# A nanobody interface with a Bifidobacterium endonuclease

The starting design is a nanobody (VHH) that sits against an endonuclease from Bifidobacterium, using both its CDR loops and its framework. The target sequence may represent one domain of the enzyme. All structures and binding effects here are computed, not measured, and may be mistaken.

Target: MLDRNWRSRYGELDVVALSPERTVLFVEVKTRRGIRYGVPQEAVTARKQANLRRAGVQWLLAAEHRLSHNGIRFDVISIVVPAGGKPVVRHIREAF

Starting design: EVQLVESGGGLVQAGGSLRLSCVASGITISDRAMAWYRQPPGNERDWVATIYKGSTNYADSVKGRFTVSRDNAKNTLYLQMNSLEPEDTATYYCWDFNNQIWGQGTLVTVSS

The two are predicted to dock like this:
Amino acid sequence: MLDRNWRSRYGELDVVALSPERTVLFVEVKTRRGIRYGVPQEAVTARKQANLRRAGVQWLLAAEHRLSHNGIRFDVISIVVPAGGKPVVRHIREAF
Amino acid sequence: EVQLVESGGGLVQAGGSLRLSCVASGITISDRAMAWYRQPPGNERDWVATIYKGSTNYADSVKGRFTVSRDNAKNTLYLQMNSLEPEDTATYYCWDFNNQIWGQGTLVTVSS
């Protein structure tokens, strides 16, 4: 919607979007393949969270990003792709 | 506990100036991005300005008229508002990017 794969020195913002409520969303997309066994579906680590927050700040400071909005939020989209099956998608709002 | 307290609002005539203050406690404002938002009566909150270290960004509607700054020794964020217009009437909030915490707001009324 606003940006995809936006790069900063602190990392990449997978998706930057504006919600219908005019909140700027920074969305981390995580894909997990395979079956439930033994692979942790890890939360975004504290280090990753800090880097994504820093990247979000850089996005907001960029001179071209002066859009009207009422705040920001960090979300996670979790995609699980089972072997031979259809993807299962979960949208975790305010993930961090 | 993190708290942000805005002050300096009031009634001012169009063309006038005001300086808003936001005193922070529980955080060090020099370590993070801080912002000002405003909520006009009966409308949604809207972004005004962001500051992080030496970098700033402003909404188009206020650029050239408003200046965000900070005094690190006082842990205070400022918004200098010049050439005020009736459309600037709003409750102004400071905001801490990391904790996503809002202050209580200070009302600015700009009369014609």

Numbering is sequential along each chain and follows no antibody scheme. The binder's loops cover a target helix: A33, T50, Y52 and S55 gather around target V57 and L61, while F97 reaches target V57, L60 and I72. Binder N57 hydrogen-bonds to the target backbone where that helix ends. Framework residues Y37, R45, D46 and W47 hold the target loop around H69, and binder E44, D46 and D60 form salt bridges with target R22 or R66.

Each variant is built on, and compared with, the best design so far, called the reference.

## CDR1 and CDR2 along the target helix

The variant A33I with N57L greatly weakens predicted affinity. In the reference, binder A33 rests on target V57, and binder N57 hydrogen-bonds to the backbone of target L60, A62 and H65. Leucine has no polar group for those bonds, and isoleucine may crowd the helix. The variant has no reliable modelled placement, so neither explanation can be checked.

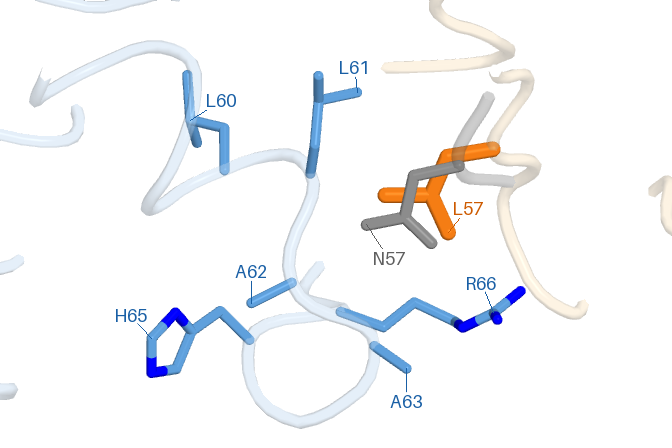
N57L near target L60, A62 and H65, with the old side chain in gray, the new one in orange and target residues in blue. The close-ups each come from a single predicted structure, whose polar contacts are dashed; only those that persist from model to model count as bonds in the text.

A33L with N57Q, compared with the reference, produces looser predicted binding. Binder L33 reaches target L60 as well as V57. Q57 keeps an amide but bonds to the backbone of target L61 in place of the original partners, and binder T50 and S55 lose contact with L61. The longer side chains may shift CDR2 on the helix. The starting design remains the reference.

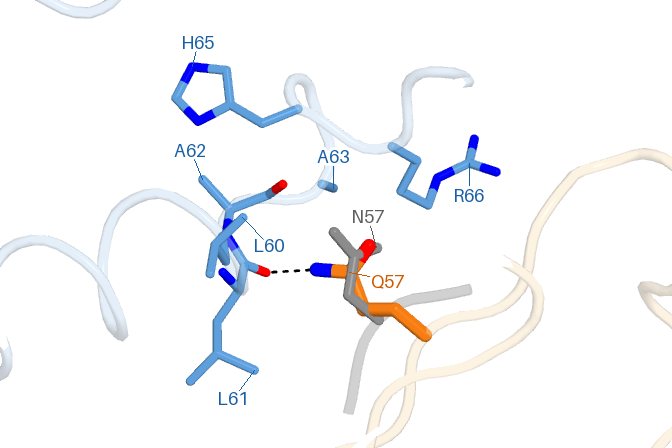
N57Q beside target L60, L61 and R66.

For R32D with Y52M, the predicted outcome is a gain of affinity. Binder position 32 has no stable target contact before or after, and M52 lies against target V57 and L61 as the tyrosine does. Binder F97 loses contact with target R53 and F74. These contacts do not explain the gain, though replacing a positive charge with a negative one may suit this arginine-rich target. Both substitutions enter the reference.

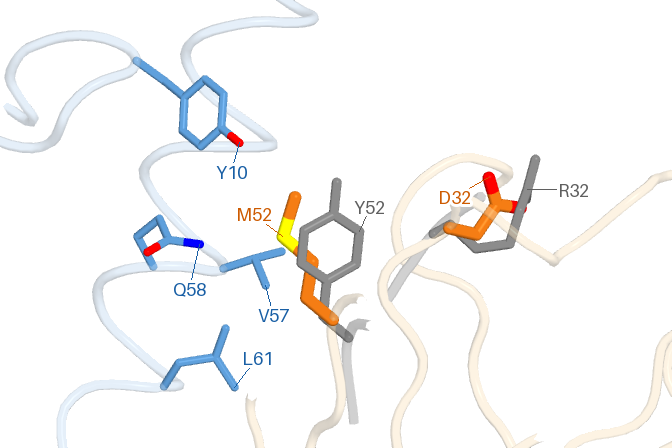
Y52M and R32D, shown with target Y10, V57, Q58 and L61.

M52Y with Y58D leaves predicted affinity about as it is. The restored tyrosine still meets target V57 and L61. Binder Y58 only grazes target R66, whereas D58 forms a salt bridge and a backbone hydrogen bond with it. Either the two substitutions offset each other or each matters little, since an exposed ion pair competes with water. Neither is kept.

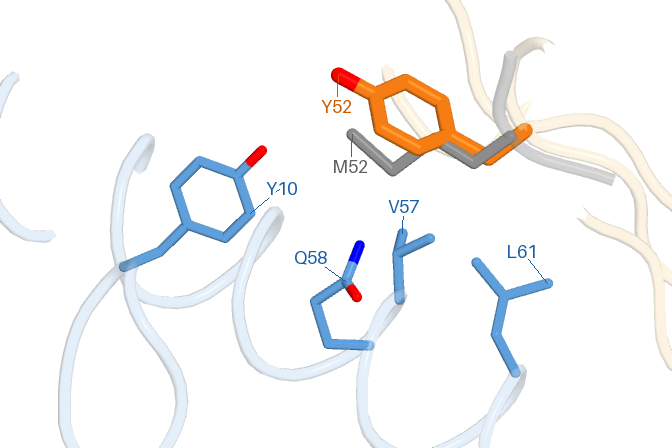
M52Y beside target Y10, V57, Q58 and L61.

## CDR2 at the end of the helix

M52N, N57Q and Y58D together produce roughly equivalent binding in the prediction. Binder N52 retains the contacts with target V57 and L61, and D58 again pairs with target R66. Q57 trades the asparagine's hydrogen bonds for bonds to target R66 and the L61 backbone, while binder S55 loses L61. The added interactions with R66 may compensate for what is given up. The reference is unchanged.

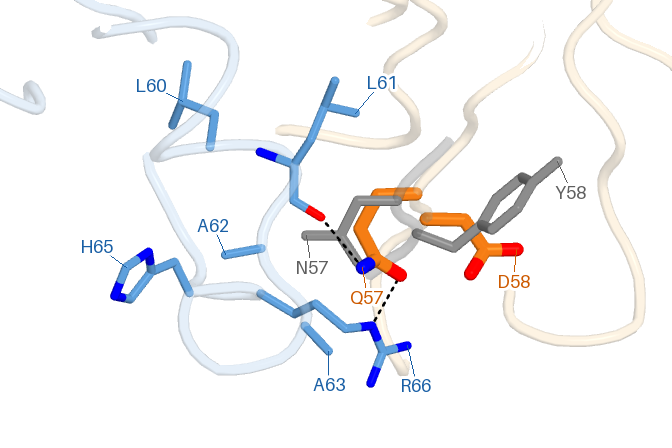
N57Q and Y58D, shown with target L60, L61, H65 and R66.

For T56N with N57D, the prediction is a large loss of affinity. In the reference, binder T56 only brushes target L61, while N57 bonds to the target backbone. Aspartate resembles asparagine in shape but cannot donate side-chain hydrogen bonds to backbone carbonyls, making it the likelier cause. This remains an inference, as the variant cannot be placed on the target with confidence.

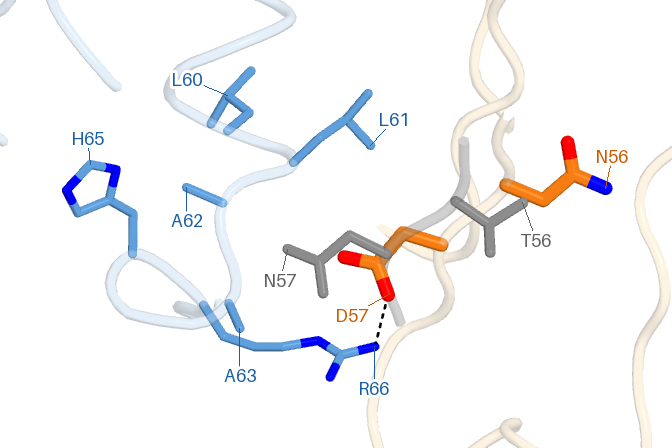
N57D and T56N, shown with target L60, L61, A62 and H65.

T56E with N57S weakens predicted affinity. Binder position 56 stays at the margin of target L61. S57 still touches L61 but lacks the hydrogen bonds to the backbone of target L60, A62 and H65, perhaps because serine is too short to span the site. The pair is not carried forward.

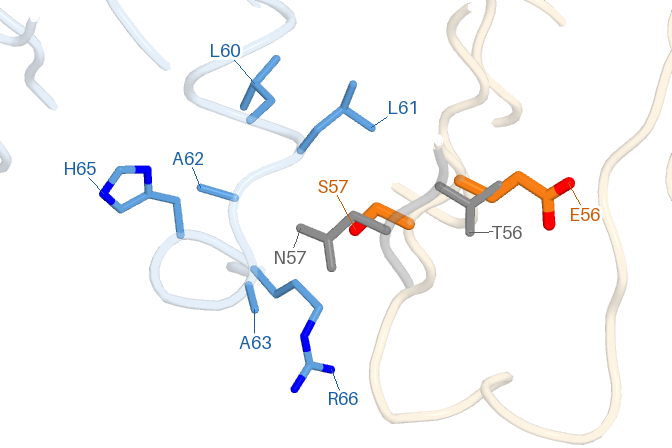
N57S and T56E near target L60, L61, A62 and H65.

## CDR2 and CDR3 on either side of the helix

S55R with Q100K, set against the reference, produces tighter predicted binding. Binder R55 keeps the serine's contact with target L61 and is long enough to add a hydrogen bond to target Q58. Binder Q100 skims target R53 and F96, and K100 brings a positive charge close to R53, which would ordinarily be unfavorable. R55 is thus the more plausible contributor, although no variant separates the two. Both join the reference.

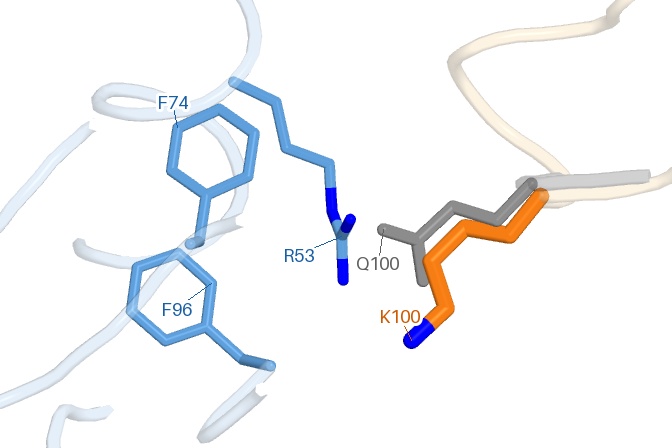
Q100K beside target R53, F74 and F96.

For I51P with F97Y, the predicted outcome is a large loss of affinity. Binder Y97 contacts target V57, L60 and I72, as the phenylalanine does, and position 51 remains peripheral. However, binder M52 loses target Y10, and R55 gives up its Q58 bond and L61 packing, with R55 and N57 now bonding to the L61 backbone. Proline may distort CDR2, and the tyrosine hydroxyl may be costly in a nonpolar patch. The reference stands.

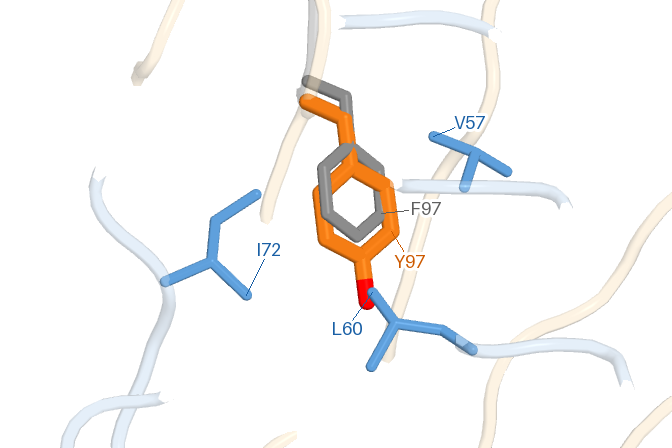
F97Y against target V57, L60 and I72.

## The patch around target R9, Y10 and R54

The combination of A33G, K53E and N98D improves predicted affinity. Where binder K53 hardly reaches target Y10, E53 hydrogen-bonds to it and forms a salt bridge with target R9. Binder position 98, previously without a stable partner, now pairs with target R54, as does binder D32, and M52 also settles against R54. G33 largely gives up target V57, and binder N57 loses its bond to target H65. Charge complementarity probably helps, and glycine may let the loops approach more closely. All three substitutions are carried forward.

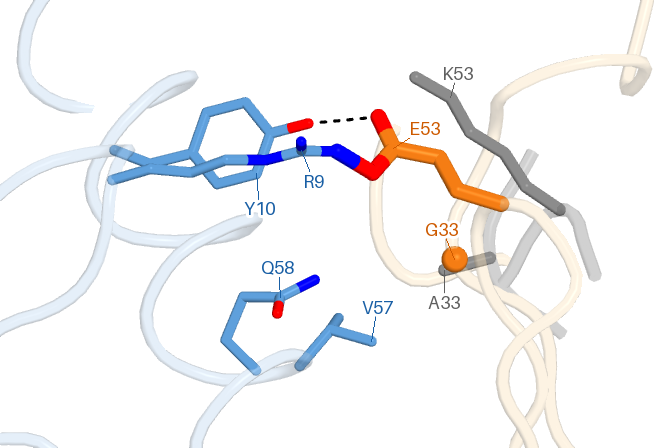
K53E and A33G, shown with target R9, Y10, V57 and Q58.

G33V with M52Q, compared with this new reference, produces much looser predicted binding. Binder V33 regains contact with target V57. Q52 keeps V57 but exchanges target Y10 and R54 for L61 and a hydrogen bond to Q58. Meanwhile, binder D32 loses its salt bridge to R54, and E53 loses both R9 and Y10. Added bulk at 33 or polarity at 52 may draw the loops off the charged patch. Neither is kept.

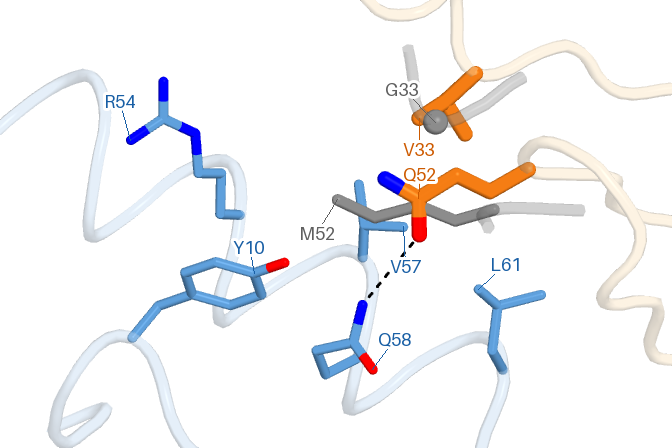
M52Q and G33V, shown with target Y10, R54, V57 and Q58.

## The hydrophobic face and its edge at target R53

For T50K with F97I, a large loss of affinity is predicted. Binder K50 replaces the threonine's contact on target L61 with packing and a backbone hydrogen bond at L60. I97 touches only target V57, where the phenylalanine ring also spans L60 and I72. Reduced nonpolar coverage and a charge brought against a hydrophobic surface could each contribute. The reference stays as it is.

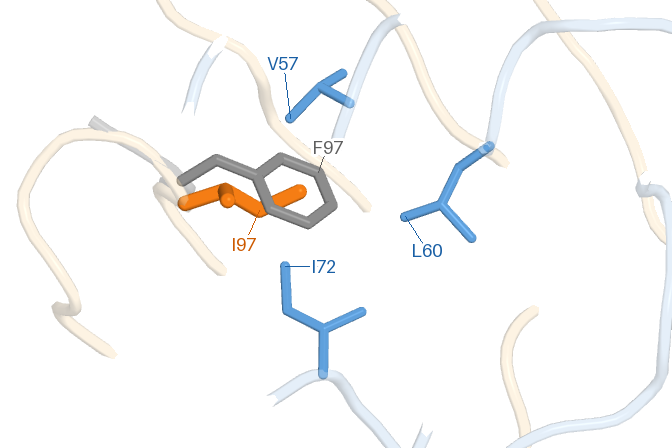
F97I against target V57, L60 and I72.

M52F with K100D weakens predicted affinity. Binder F52 keeps the methionine's partners and adds target Q58 and L61. D100 removes the like charge near target R53 but forms no salt bridge, and the lysine's packing on R53 and F96 disappears. Binder E44 and D46 also lose their salt bridges to target R22. These losses may outweigh the broader aromatic contact, and the pair is dropped.

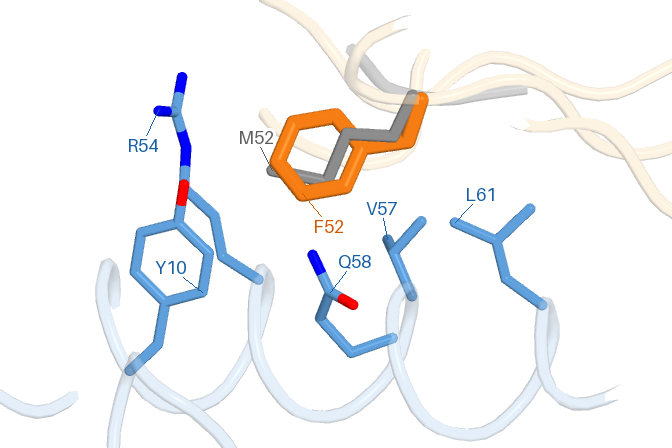
M52F among target Y10, R54, V57, Q58 and L61.

M52F, N57E and K100M produce predicted binding about equal to that of the reference. Binder F52 again broadens its contact, and uncharged M100 lies against target R53, I72 and F74. E57 trades hydrogen bonds to the target backbone for a salt bridge with R66, and binder R55 loses its bond to target Q58. Extra nonpolar contact may balance the lost hydrogen bonds. The reference is retained.

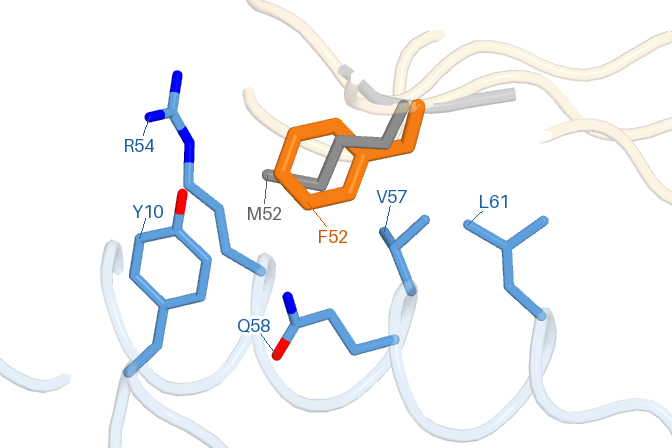
M52F in this variant, with target Y10, R54, V57, Q58 and L61.

## The target backbone from L60 to R66

For N57Y with K100Y, the predicted outcome is a steep loss of affinity. Binder Y57 touches target L61 but lacks the backbone bonds to L60 and A62. Y100 bonds to the backbone of target I72 in place of the lysine's contacts with R53 and F96. Despite some new contacts elsewhere, binder D32 loses target R54, and R55 loses Q58 and L61. The bulky rings may displace the loops, and neither is kept.

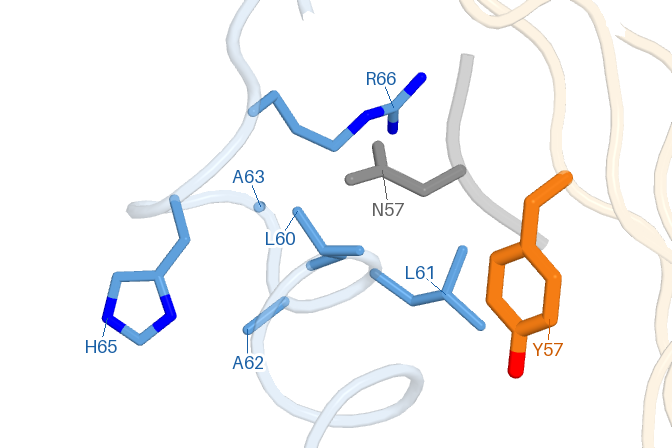
N57Y near target L60, L61, A62 and R66.

N57D with D98S weakens predicted affinity. Binder D57 gains a salt bridge to target R66 but gives up the backbone bonds to L60 and A62. S98 loses the salt bridge to target R54 and only grazes R53. The new ion pair apparently does not cover the combined cost, and the reference holds.

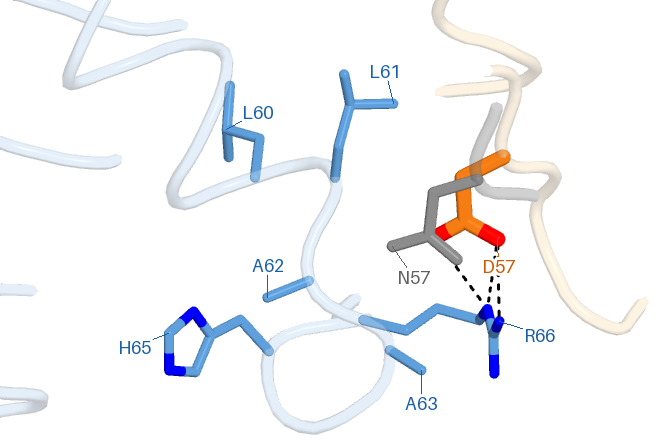
N57D near target L60, A62 and R66.

## The whole interface

The best design carries R32D, A33G, Y52M, K53E, S55R, N98D and Q100K. It is predicted to bind far better than the starting design, and its interface is modelled with confidence.

Final design: EVQLVESGGGLVQAGGSLRLSCVASGITISDDGMAWYRQPPGNERDWVATIMEGRTNYADSVKGRFTVSRDNAKNTLYLQMNSLEPEDTATYYCWDFDNKIWGQGTLVTVSS

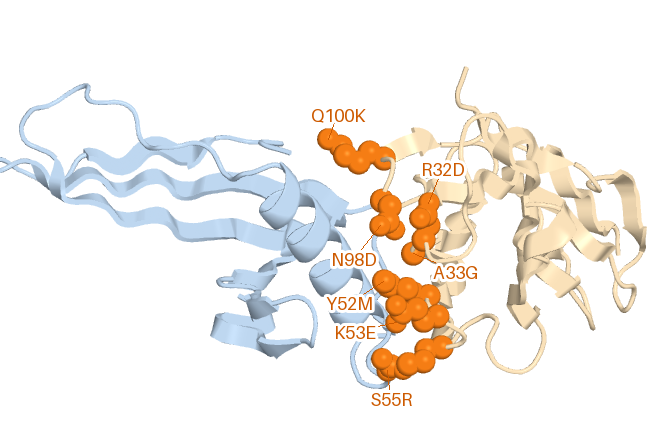
The final complex, with the target in pale blue, the binder in pale orange and side chains that differ from the start as orange spheres.

Every variant combines substitutions, so preferences at single positions are inferred. The predictions favor nonpolar coverage of the target helix, with phenylalanine at binder 97 across target V57, L60 and I72, threonine at 50 and a small residue at 33. Methionine suits binder 52, although tyrosine, asparagine and phenylalanine each appear there in a variant that matches its reference.

Around this center, the predictions favor acidic side chains facing target arginines: binder D32 and D98 at R54, and E53 at R9. Extra salt bridges to target R66 bring no net gain in the combinations tried. Binder R55 supplies a hydrogen bond to target Q58, and position 100 appears to accept a long side chain such as lysine or methionine. The framework contacts from binder Y37, E44 to W47 and D60 are present in both the starting and final designs but are untested by substitution.

At binder 57, the predictions favor asparagine, whose short amide fits the backbone at the helix end; no variant replacing it comes out ahead. Changes to avoid, judging from the variants with weaker predicted binding, are bulk at 33, lysine at 50, proline at 51, leucine, tyrosine, serine or aspartate at 57, and tyrosine or isoleucine in place of F97.